# Designing a nanobody against a NIPSNAP domain protein

The surface this nanobody covers is rich in aromatic side chains. Helices, strands and loops all contribute, placing tryptophans, tyrosines, phenylalanines and histidines beside a few charged residues. It belongs to our target, a NIPSNAP domain-containing protein from Bacteroidota.

Target sequence: MRKIITLLTVLLVSSLVMGQNQERLSVHFFDVPQNLESEFLKFNSEVNKTLENAGYGKNFYKLYRVKNSDQEKTLRYFQISSYTSDKHYEMTHDVGKEYEDLWNEMWDSEIGKKVWTFDNKTHIYRKVFRVEN

Starting nanobody: EVQLVESGGGLVQAGGSLRLSCAASGSWWHYRHAGWYRQAPGKQRVVVASIQFTLLANYSNSVKGRFTISRDNAKNTVYLQMNSLKPEDTAVYYCWLGKNLDFHYWGQGTQVTVSS

The two are predicted to dock like this:
């Protein structure tokens, strides 16, 4: 009984620690209509400022435009954010009222309606882990 | 500290229907985005459907017209009505909640098996 409980406890703790401390990225591709690009870029800048003010560094949400778009009148963006642990992930997603208000405003905007679709085509989201080699 | 519990999975014949439910427990704030993703054996997890607090829904092309996502914000519950099921819909289905673009909370999954 005690040996089985101890083994299960070690296995559970090992799994939790591995998940908590593994470097990971949140990766997004967005197709952004040209008429929404300015609003999209402004939001990315504003939310980054809230994270900078909270001490998480500049440009926490790193944004890149794909050089050659596959579609007319849309621009494909690549966004990444990096996390060193589960705690770091949790803290950077709970940074205060201004952060929350910006996100809520954008969900109600044309960006939330037309860009943040999660359809695996115009909006692709992946959580990825660093491969050690 | 939000916990999500999926239910409603099971075995069904092709052409049949299932309704998945995802109940949230514990306290939570400001989740604006919820949805379902699925993982078939040997494949990556993919988003199936999403729904905003305003009830605006989005679907992957593979399920559009067959699946309907809905939410009851008063009961902290998200639903996935799956009609005209196909064997390729066989997967473990997971729900999630998020207050920004990431998935902050997700459930343990419910198995859906569609036999031909």

Every structure and binding effect here is a computed prediction, and none has been measured. Residues are numbered sequentially along each chain, without an antibody numbering scheme. Each mutant is built on the best design so far, called the current lead, and compared with it.

## 1. W29Y/F53K

Compared with the starting nanobody, W29Y/F53K produces much tighter predicted binding. Binder position 29, in CDR1, has no steady target contact as tryptophan or tyrosine. In CDR2, Phe53 has none either, and Lys53 only grazes the target's Asn104.

Elsewhere, the binder's His30 gains a hydrogen bond to target Glu100 and its Val47 settles against target Asp119, while some packing on the target's Tyr89, His93 and Trp107 disappears. These shifts do not readily explain so large a gain, and neither edit can be credited alone. Both are carried forward in the new lead.

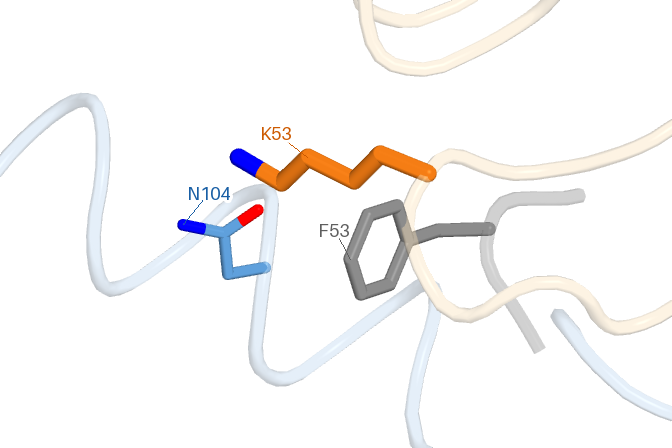
F53K near the target's Asn104, with the old side chain in gray, the new one in orange and target residues in blue. Here and below, any dashes link polar atoms that lie close in one sampled model; the text goes by what most predictions agree on, which may be fewer bonds.

## 2. D102N

With D102N in place, the binder is predicted to fall far short of the current lead. Its Asp102, in CDR3, hydrogen-bonds to the target's His28, Tyr89 and His93 and rests against Tyr125. With asparagine, no reliable bound arrangement emerges. The amide is similar in size but loses the charge and trades an acceptor for a donor, so this site probably favors a carboxylate. Asp102 stays.

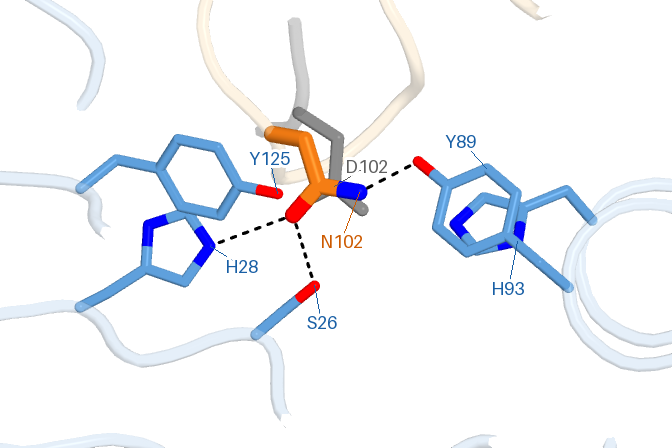
D102N among target residues including His28, Tyr89, His93 and Tyr125.

## 3. H33L/D102E

The H33L/D102E mutant shows a large loss of predicted affinity. The binder's His33, in CDR1, hydrogen-bonds to the target's Trp107 and lies against both Trp107 and Phe118. Leucine cannot form that bond, and glutamate lengthens the acid at binder position 102 by one carbon. The complex cannot be modelled with confidence, and either edit could be responsible. Neither is kept.

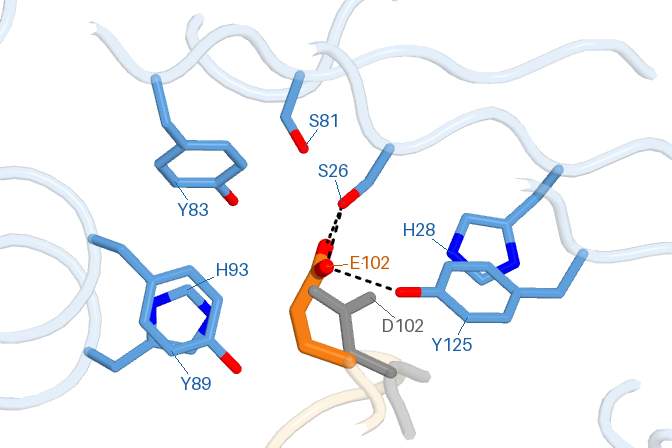
D102E with nearby target residues, including Ser26, His28, Tyr89 and His93.

## 4. L56M/D102E

Where L56M/D102E is made, predicted affinity drops sharply. The binder's Leu56, in CDR2, lies against the target's Lys113, and methionine is a more flexible hydrophobic substitute. Again the binder finds no dependable placement. Sharing D102E with the previous mutant makes that edit a suspect, though the pair does not isolate it. The lead is unchanged.

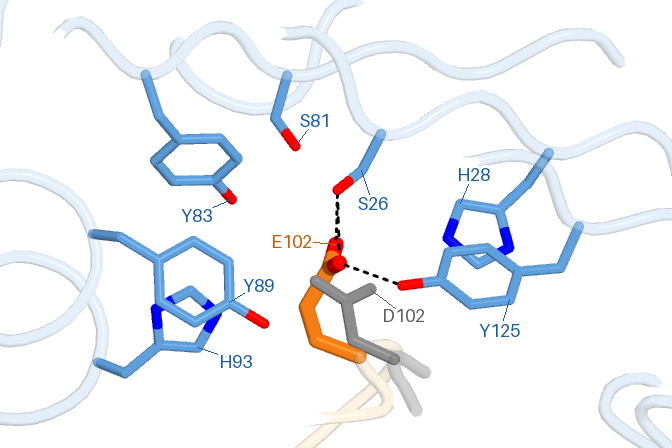
D102E in the setting of the target's His28, Tyr89, His93 and Tyr125.

## 5. N100T

Against the target, the N100T form is predicted to perform far worse than the current lead. The binder's Asn100, in CDR3, hydrogen-bonds to target Tyr99 and sits against Trp103, while its backbone bonds to Trp107. The threonine model is too uncertain to read. A shorter side chain that branches near the backbone may miss the tyrosine or disturb the loop. Asn100 stays.

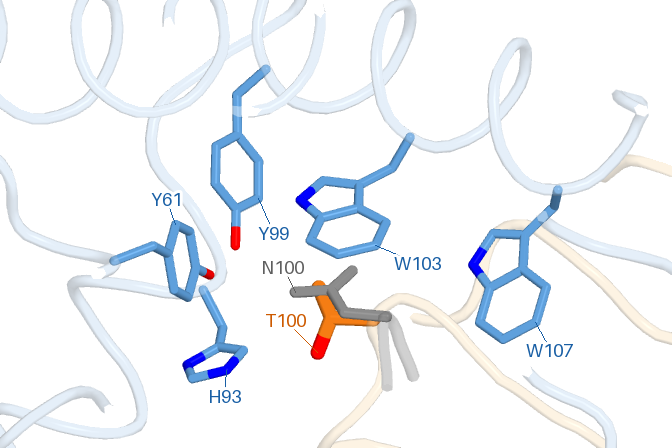
N100T beside target residues including Tyr99, Trp103 and Trp107.

## 6. Q52R

Q52R is predicted to bind more weakly than the current lead. The binder's Gln52, in CDR2, hydrogen-bonds to the backbone of target Gly112. Arginine instead bonds to the backbone of Trp107, leans on that residue and forms a salt bridge with Asp108.

Meanwhile, the binder's Arg32 switches its salt bridge from target Asp108 to Glu100, and binder His30 and Leu56 lose their respective contacts with Glu100 and Lys113. The new arginine appears to displace existing interactions, and it is not kept.

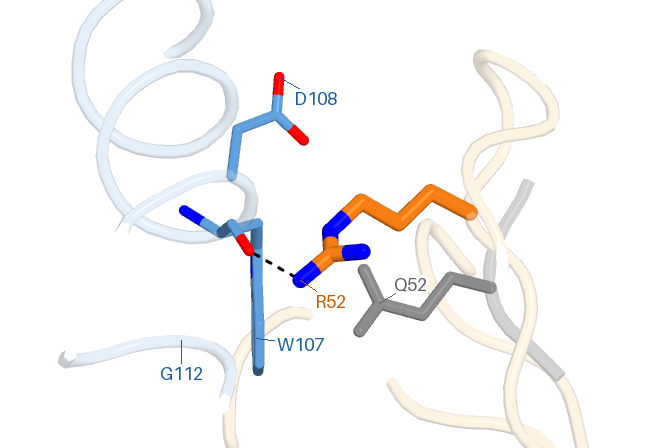
Q52R with the target's Trp107, Asp108 and Gly112.

## 7. K99R

Relative to the current lead, K99R produces tighter predicted binding. The binder's Lys99, in CDR3, rests on target His93 and hydrogen-bonds to its backbone. Arginine keeps both interactions and adds a salt bridge to target Glu100, while the backbone of binder Leu101 gains a hydrogen bond to target His123. The broad guanidinium group plausibly serves both partners more easily than lysine's amine. This mutant becomes the lead.

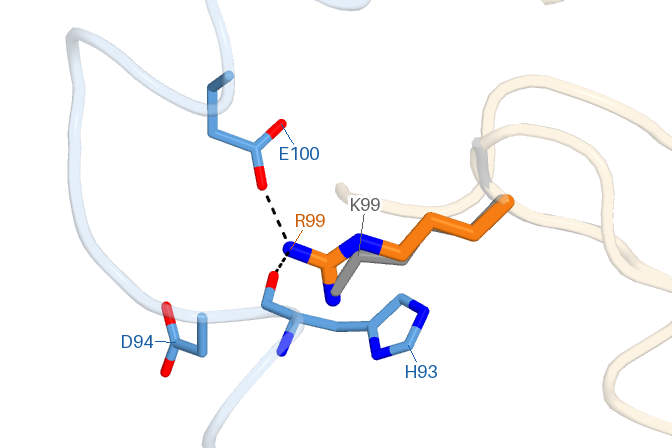
K99R beside the target's His93, Asp94 and Glu100.

## 8. R32K/Y105K

With R32K/Y105K in place, the binder underperforms the current lead by a wide predicted margin. Its Arg32, in CDR1, hydrogen-bonds to target Asn104, lies on Trp107 and pairs with Asp108. Its Tyr105, in CDR3, only brushes target Glu90. No trustworthy complex emerges with the lysines. Losing arginine's flat, many-sided hydrogen-bonding group is a plausible cause, but the edits are not separated. Both are dropped.

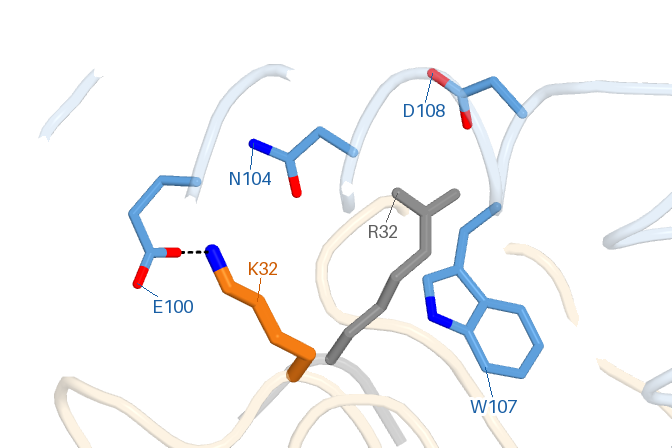
R32K near the target's Glu100, Asn104, Trp107 and Asp108.

## 9. N100T/L101P

The N100T/L101P mutant suffers a large loss of predicted affinity. The binder's Leu101, in CDR3, nestles among the target's His28, Phe30, Trp103, Trp107, Trp116 and His123. Proline reaches only the tryptophans and has no backbone NH to donate, and the bond to His123 disappears. Binder Thr100 still touches target Trp103 but loses the bonds to Tyr99 and Trp107.

The whole binder shifts, and its His33 loses the Trp107 hydrogen bond and the Phe118 contact. Since N100T was already costly alone, proline's share is unknown. Neither edit is kept.

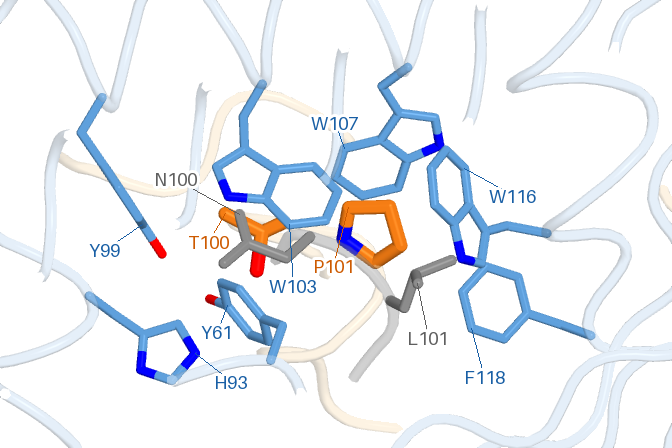
N100T/L101P with target residues including Tyr99, Trp103, Trp107 and Trp116.

## 10. H33L/L101P

Where H33L/L101P is made, predicted affinity falls steeply. The binder's His33 and Leu101 both touch target Trp107, so this pair alters two neighbors of the same ring. The resulting placement is unreliable. Losing histidine's hydrogen bond and leucine's reach could both matter, and the lead retains both residues.

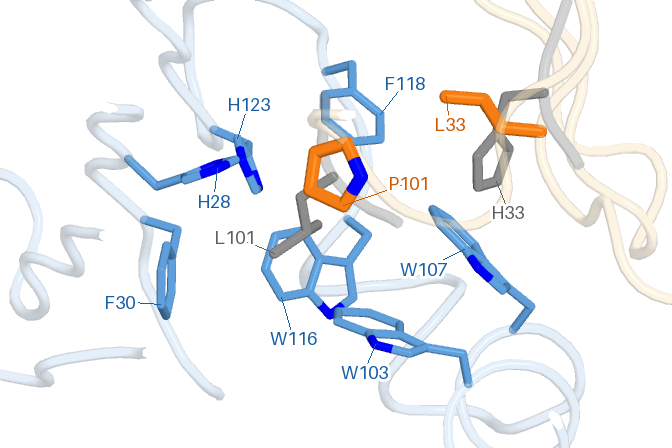
H33L/L101P amid target residues including Phe30, Trp107, Trp116 and Phe118.

## 11. L56F

The L56F form is predicted to perform worse against the target than the current lead. Phenylalanine lies against target Lys113, just as the binder's Leu56 does. Farther away, binder Val47 gains contact with target Phe118, but Leu101 loses its backbone bond to target His123. The bulkier ring may nudge the binder while finding no new partner, though the local contacts do not explain the loss. Leu56 stays.

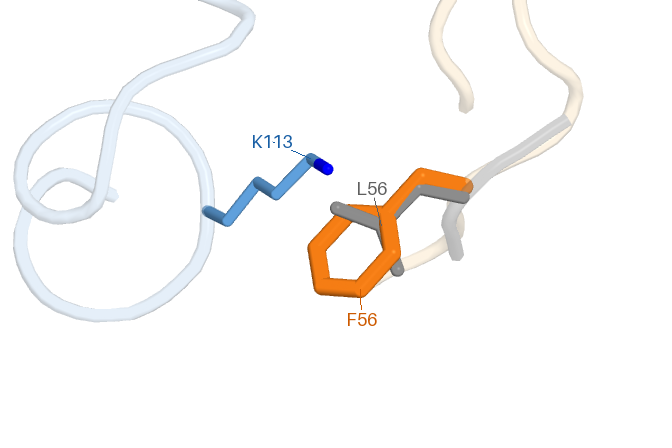
L56F next to the target's Lys113.

## 12. Y31I/D102E

Y31I/D102E is far weaker than the current lead in the prediction. The binder's Tyr31, in CDR1, has no steady target contact, whereas its Asp102 now bonds to target His28 and Tyr89 and rests on Tyr125. The mutant's contacts cannot be assigned reliably. Suspicion again falls on glutamate, although isoleucine could alter the shape of CDR1. Both edits are dropped.

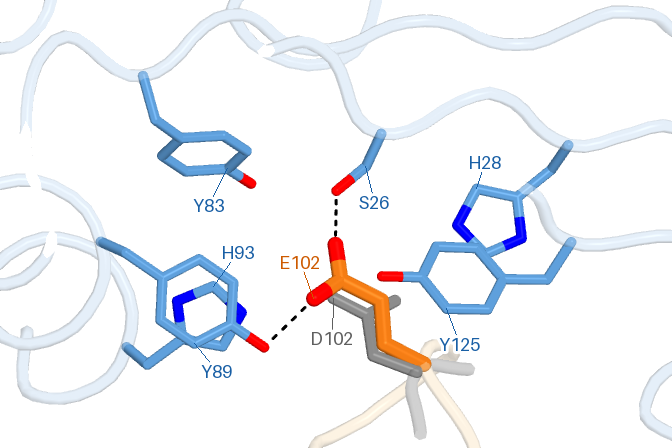
D102E with target residues including His28, Tyr89 and Tyr125.

## 13. Q52R

Made on the lead that now carries Arg99, Q52R produces much looser predicted binding. Binder Arg52 again trades the bond to target Gly112 for a salt bridge with Asp108, and binder Arg32 again moves from Asp108 to Glu100. This time the binder's Arg99 also loses its bridge to Glu100, and its Leu56 leaves target Lys113. The arginines seem to compete for the same acids, which may explain the greater cost here. Gln52 stays.

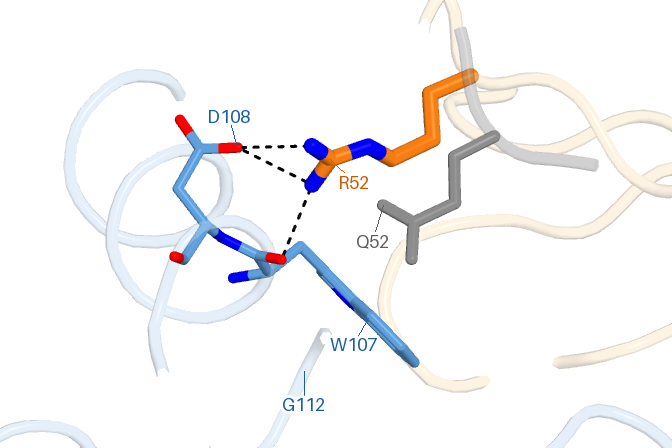
Q52R near the target's Trp107, Asp108 and Gly112.

## 14. D102E

With D102E alone in place, the binder is expected to trail the current lead by a long way. Yet its Glu102 keeps the bonds to target His28 and Tyr89 and the contact with Tyr125. It even adds bonds to Ser26 and His93 and packs against His28 and Tyr89.

These contacts do not explain the loss. Perhaps the longer, more flexible side chain fits only under strain. The edit is dropped, and it could by itself account for the earlier results that included it.

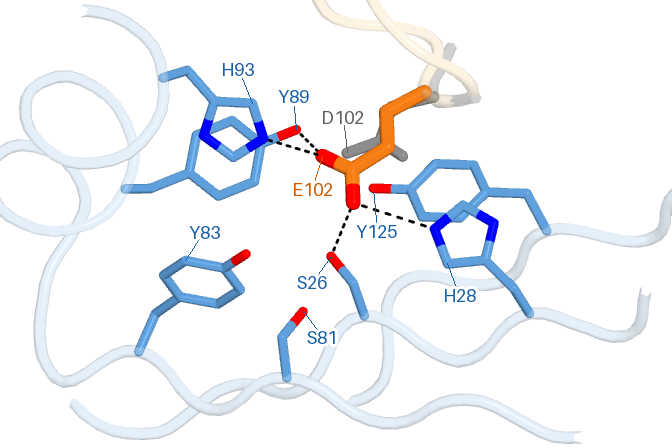
D102E among target residues including Ser26, His28, Tyr89, His93 and Tyr125.

## 15. D102F

The D102F mutant shows a large loss of predicted affinity. Phenylalanine cannot reproduce the hydrogen bonds from binder Asp102 to target His28 and Tyr89, and no convincing complex forms in the model. Together with asparagine and glutamate, this suggests that the site needs both negative charge and short reach, despite its aromatic surroundings. Asp102 stays.

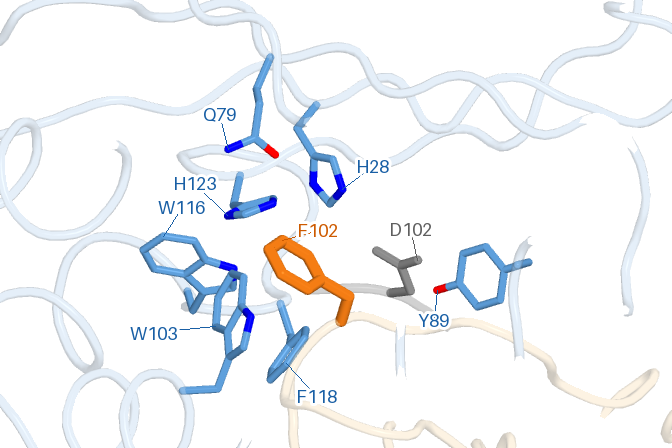
D102F with target residues including His28, Tyr89, Trp103 and Phe118.

## 16. R32Y

Where R32Y is made, expected affinity drops sharply, and the binder's position becomes uncertain. Tyrosine could in principle lie on target Trp107, as binder Arg32 does, but it cannot form the salt bridge with Asp108. Since the mutant containing Lys32 also fared poorly, arginine's combination of charge and shape may be what suits this spot. Arg32 stays.

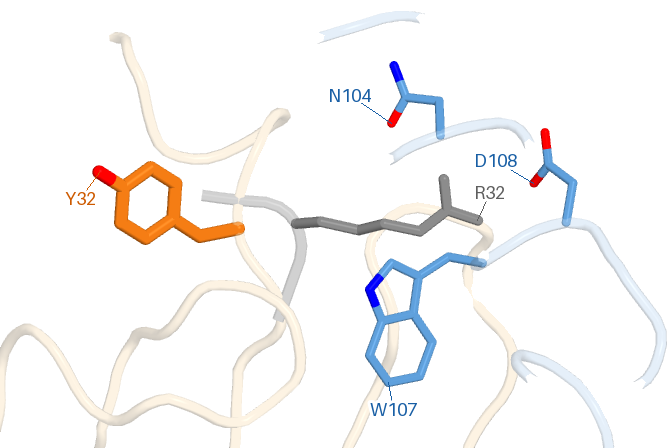
R32Y laid onto the current lead's bound arrangement, beside the target's Asn104, Trp107 and Asp108.

## 17. Q52V

Against the target, the Q52V form is predicted to do far worse than the current lead. Valine's short, nonpolar side chain cannot make the bond from binder Gln52 to the backbone of target Gly112, and the model settles on no reliable placement. Arginine loses that bond too, so a neutral amide of this length probably fits best. Gln52 stays.

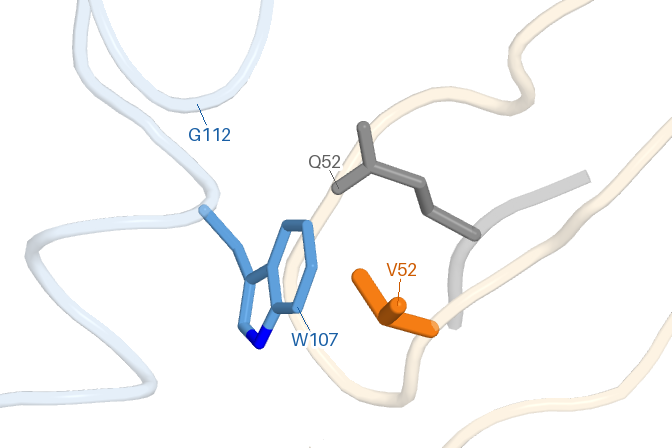
Q52V beside the target's Trp107 and Gly112.

## 18. H33L/D102E

Revisited on the Arg99 lead, H33L/D102E is predicted to be far weaker than that lead. This time the contacts can be read. Binder Leu33 still lies against target Trp107 and Phe118 but lacks histidine's hydrogen bond. Binder Glu102 bonds to target Ser26, Tyr89 and Tyr125 but loses His28.

Some contacts form elsewhere, notably with target Thr117, while binder Arg32 and Tyr37 lose their respective bonds to target Asn104 and the Phe118 backbone. Because D102E alone is so costly, the effect of H33L remains unresolved. Neither edit is kept.

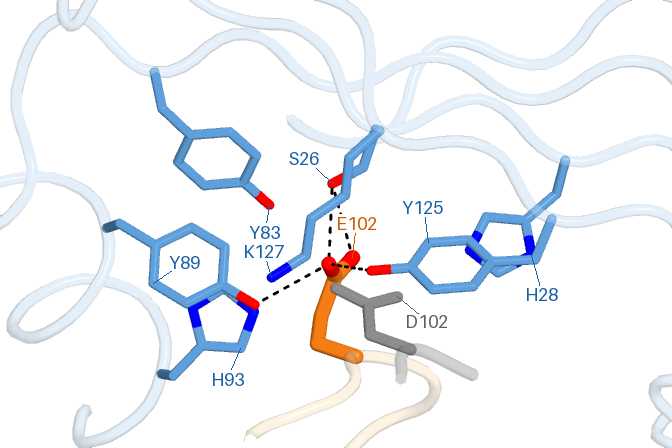
D102E with target residues including Ser26, His28, Tyr89 and Tyr125.

## The overall best design

The best design is mutant 7, which carries W29Y/F53K/K99R. It is predicted to bind far better than the starting nanobody, with a confidently modelled interface.

Final sequence: EVQLVESGGGLVQAGGSLRLSCAASGSWYHYRHAGWYRQAPGKQRVVVASIQKTLLANYSNSVKGRFTISRDNAKNTVYLQMNSLKPEDTAVYYCWLGRNLDFHYWGQGTQVTVSS

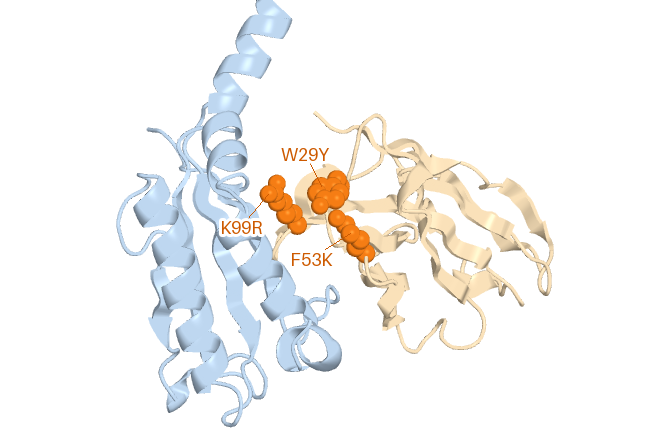
The whole final complex, with the target in pale blue, the binder in pale orange and side chains that differ from the start as orange spheres.

## What this target wants from a binder

The predictions favor an interface centered on CDR3. Binder position 99 prefers arginine, which reaches target His93 and Glu100, and position 100 prefers asparagine, bonded to target Tyr99. Leucine at 101 fills the target's aromatic cluster, though it is never changed alone. Position 102 calls for the short carboxylate of aspartate, facing target His28 and Tyr89. The binder's Phe103, never edited, covers target Phe118 and Tyr125.

Around this core, the models favor binder Arg32 against target Asn104, Trp107 and Asp108, Gln52 against the Gly112 backbone, and Leu56 against Lys113. Binder His33 offers Trp107 both packing and a hydrogen bond, although its contribution is not isolated. Tyr29 and Lys53 are supported only as a pair.

The predictions argue against altering the length or charge of the acid at binder position 102, placing threonine at 100, putting a bulky ring at 56, or adding an arginine that competes for acids already paired. On this surface, a new contact seems to help most when the existing ones survive.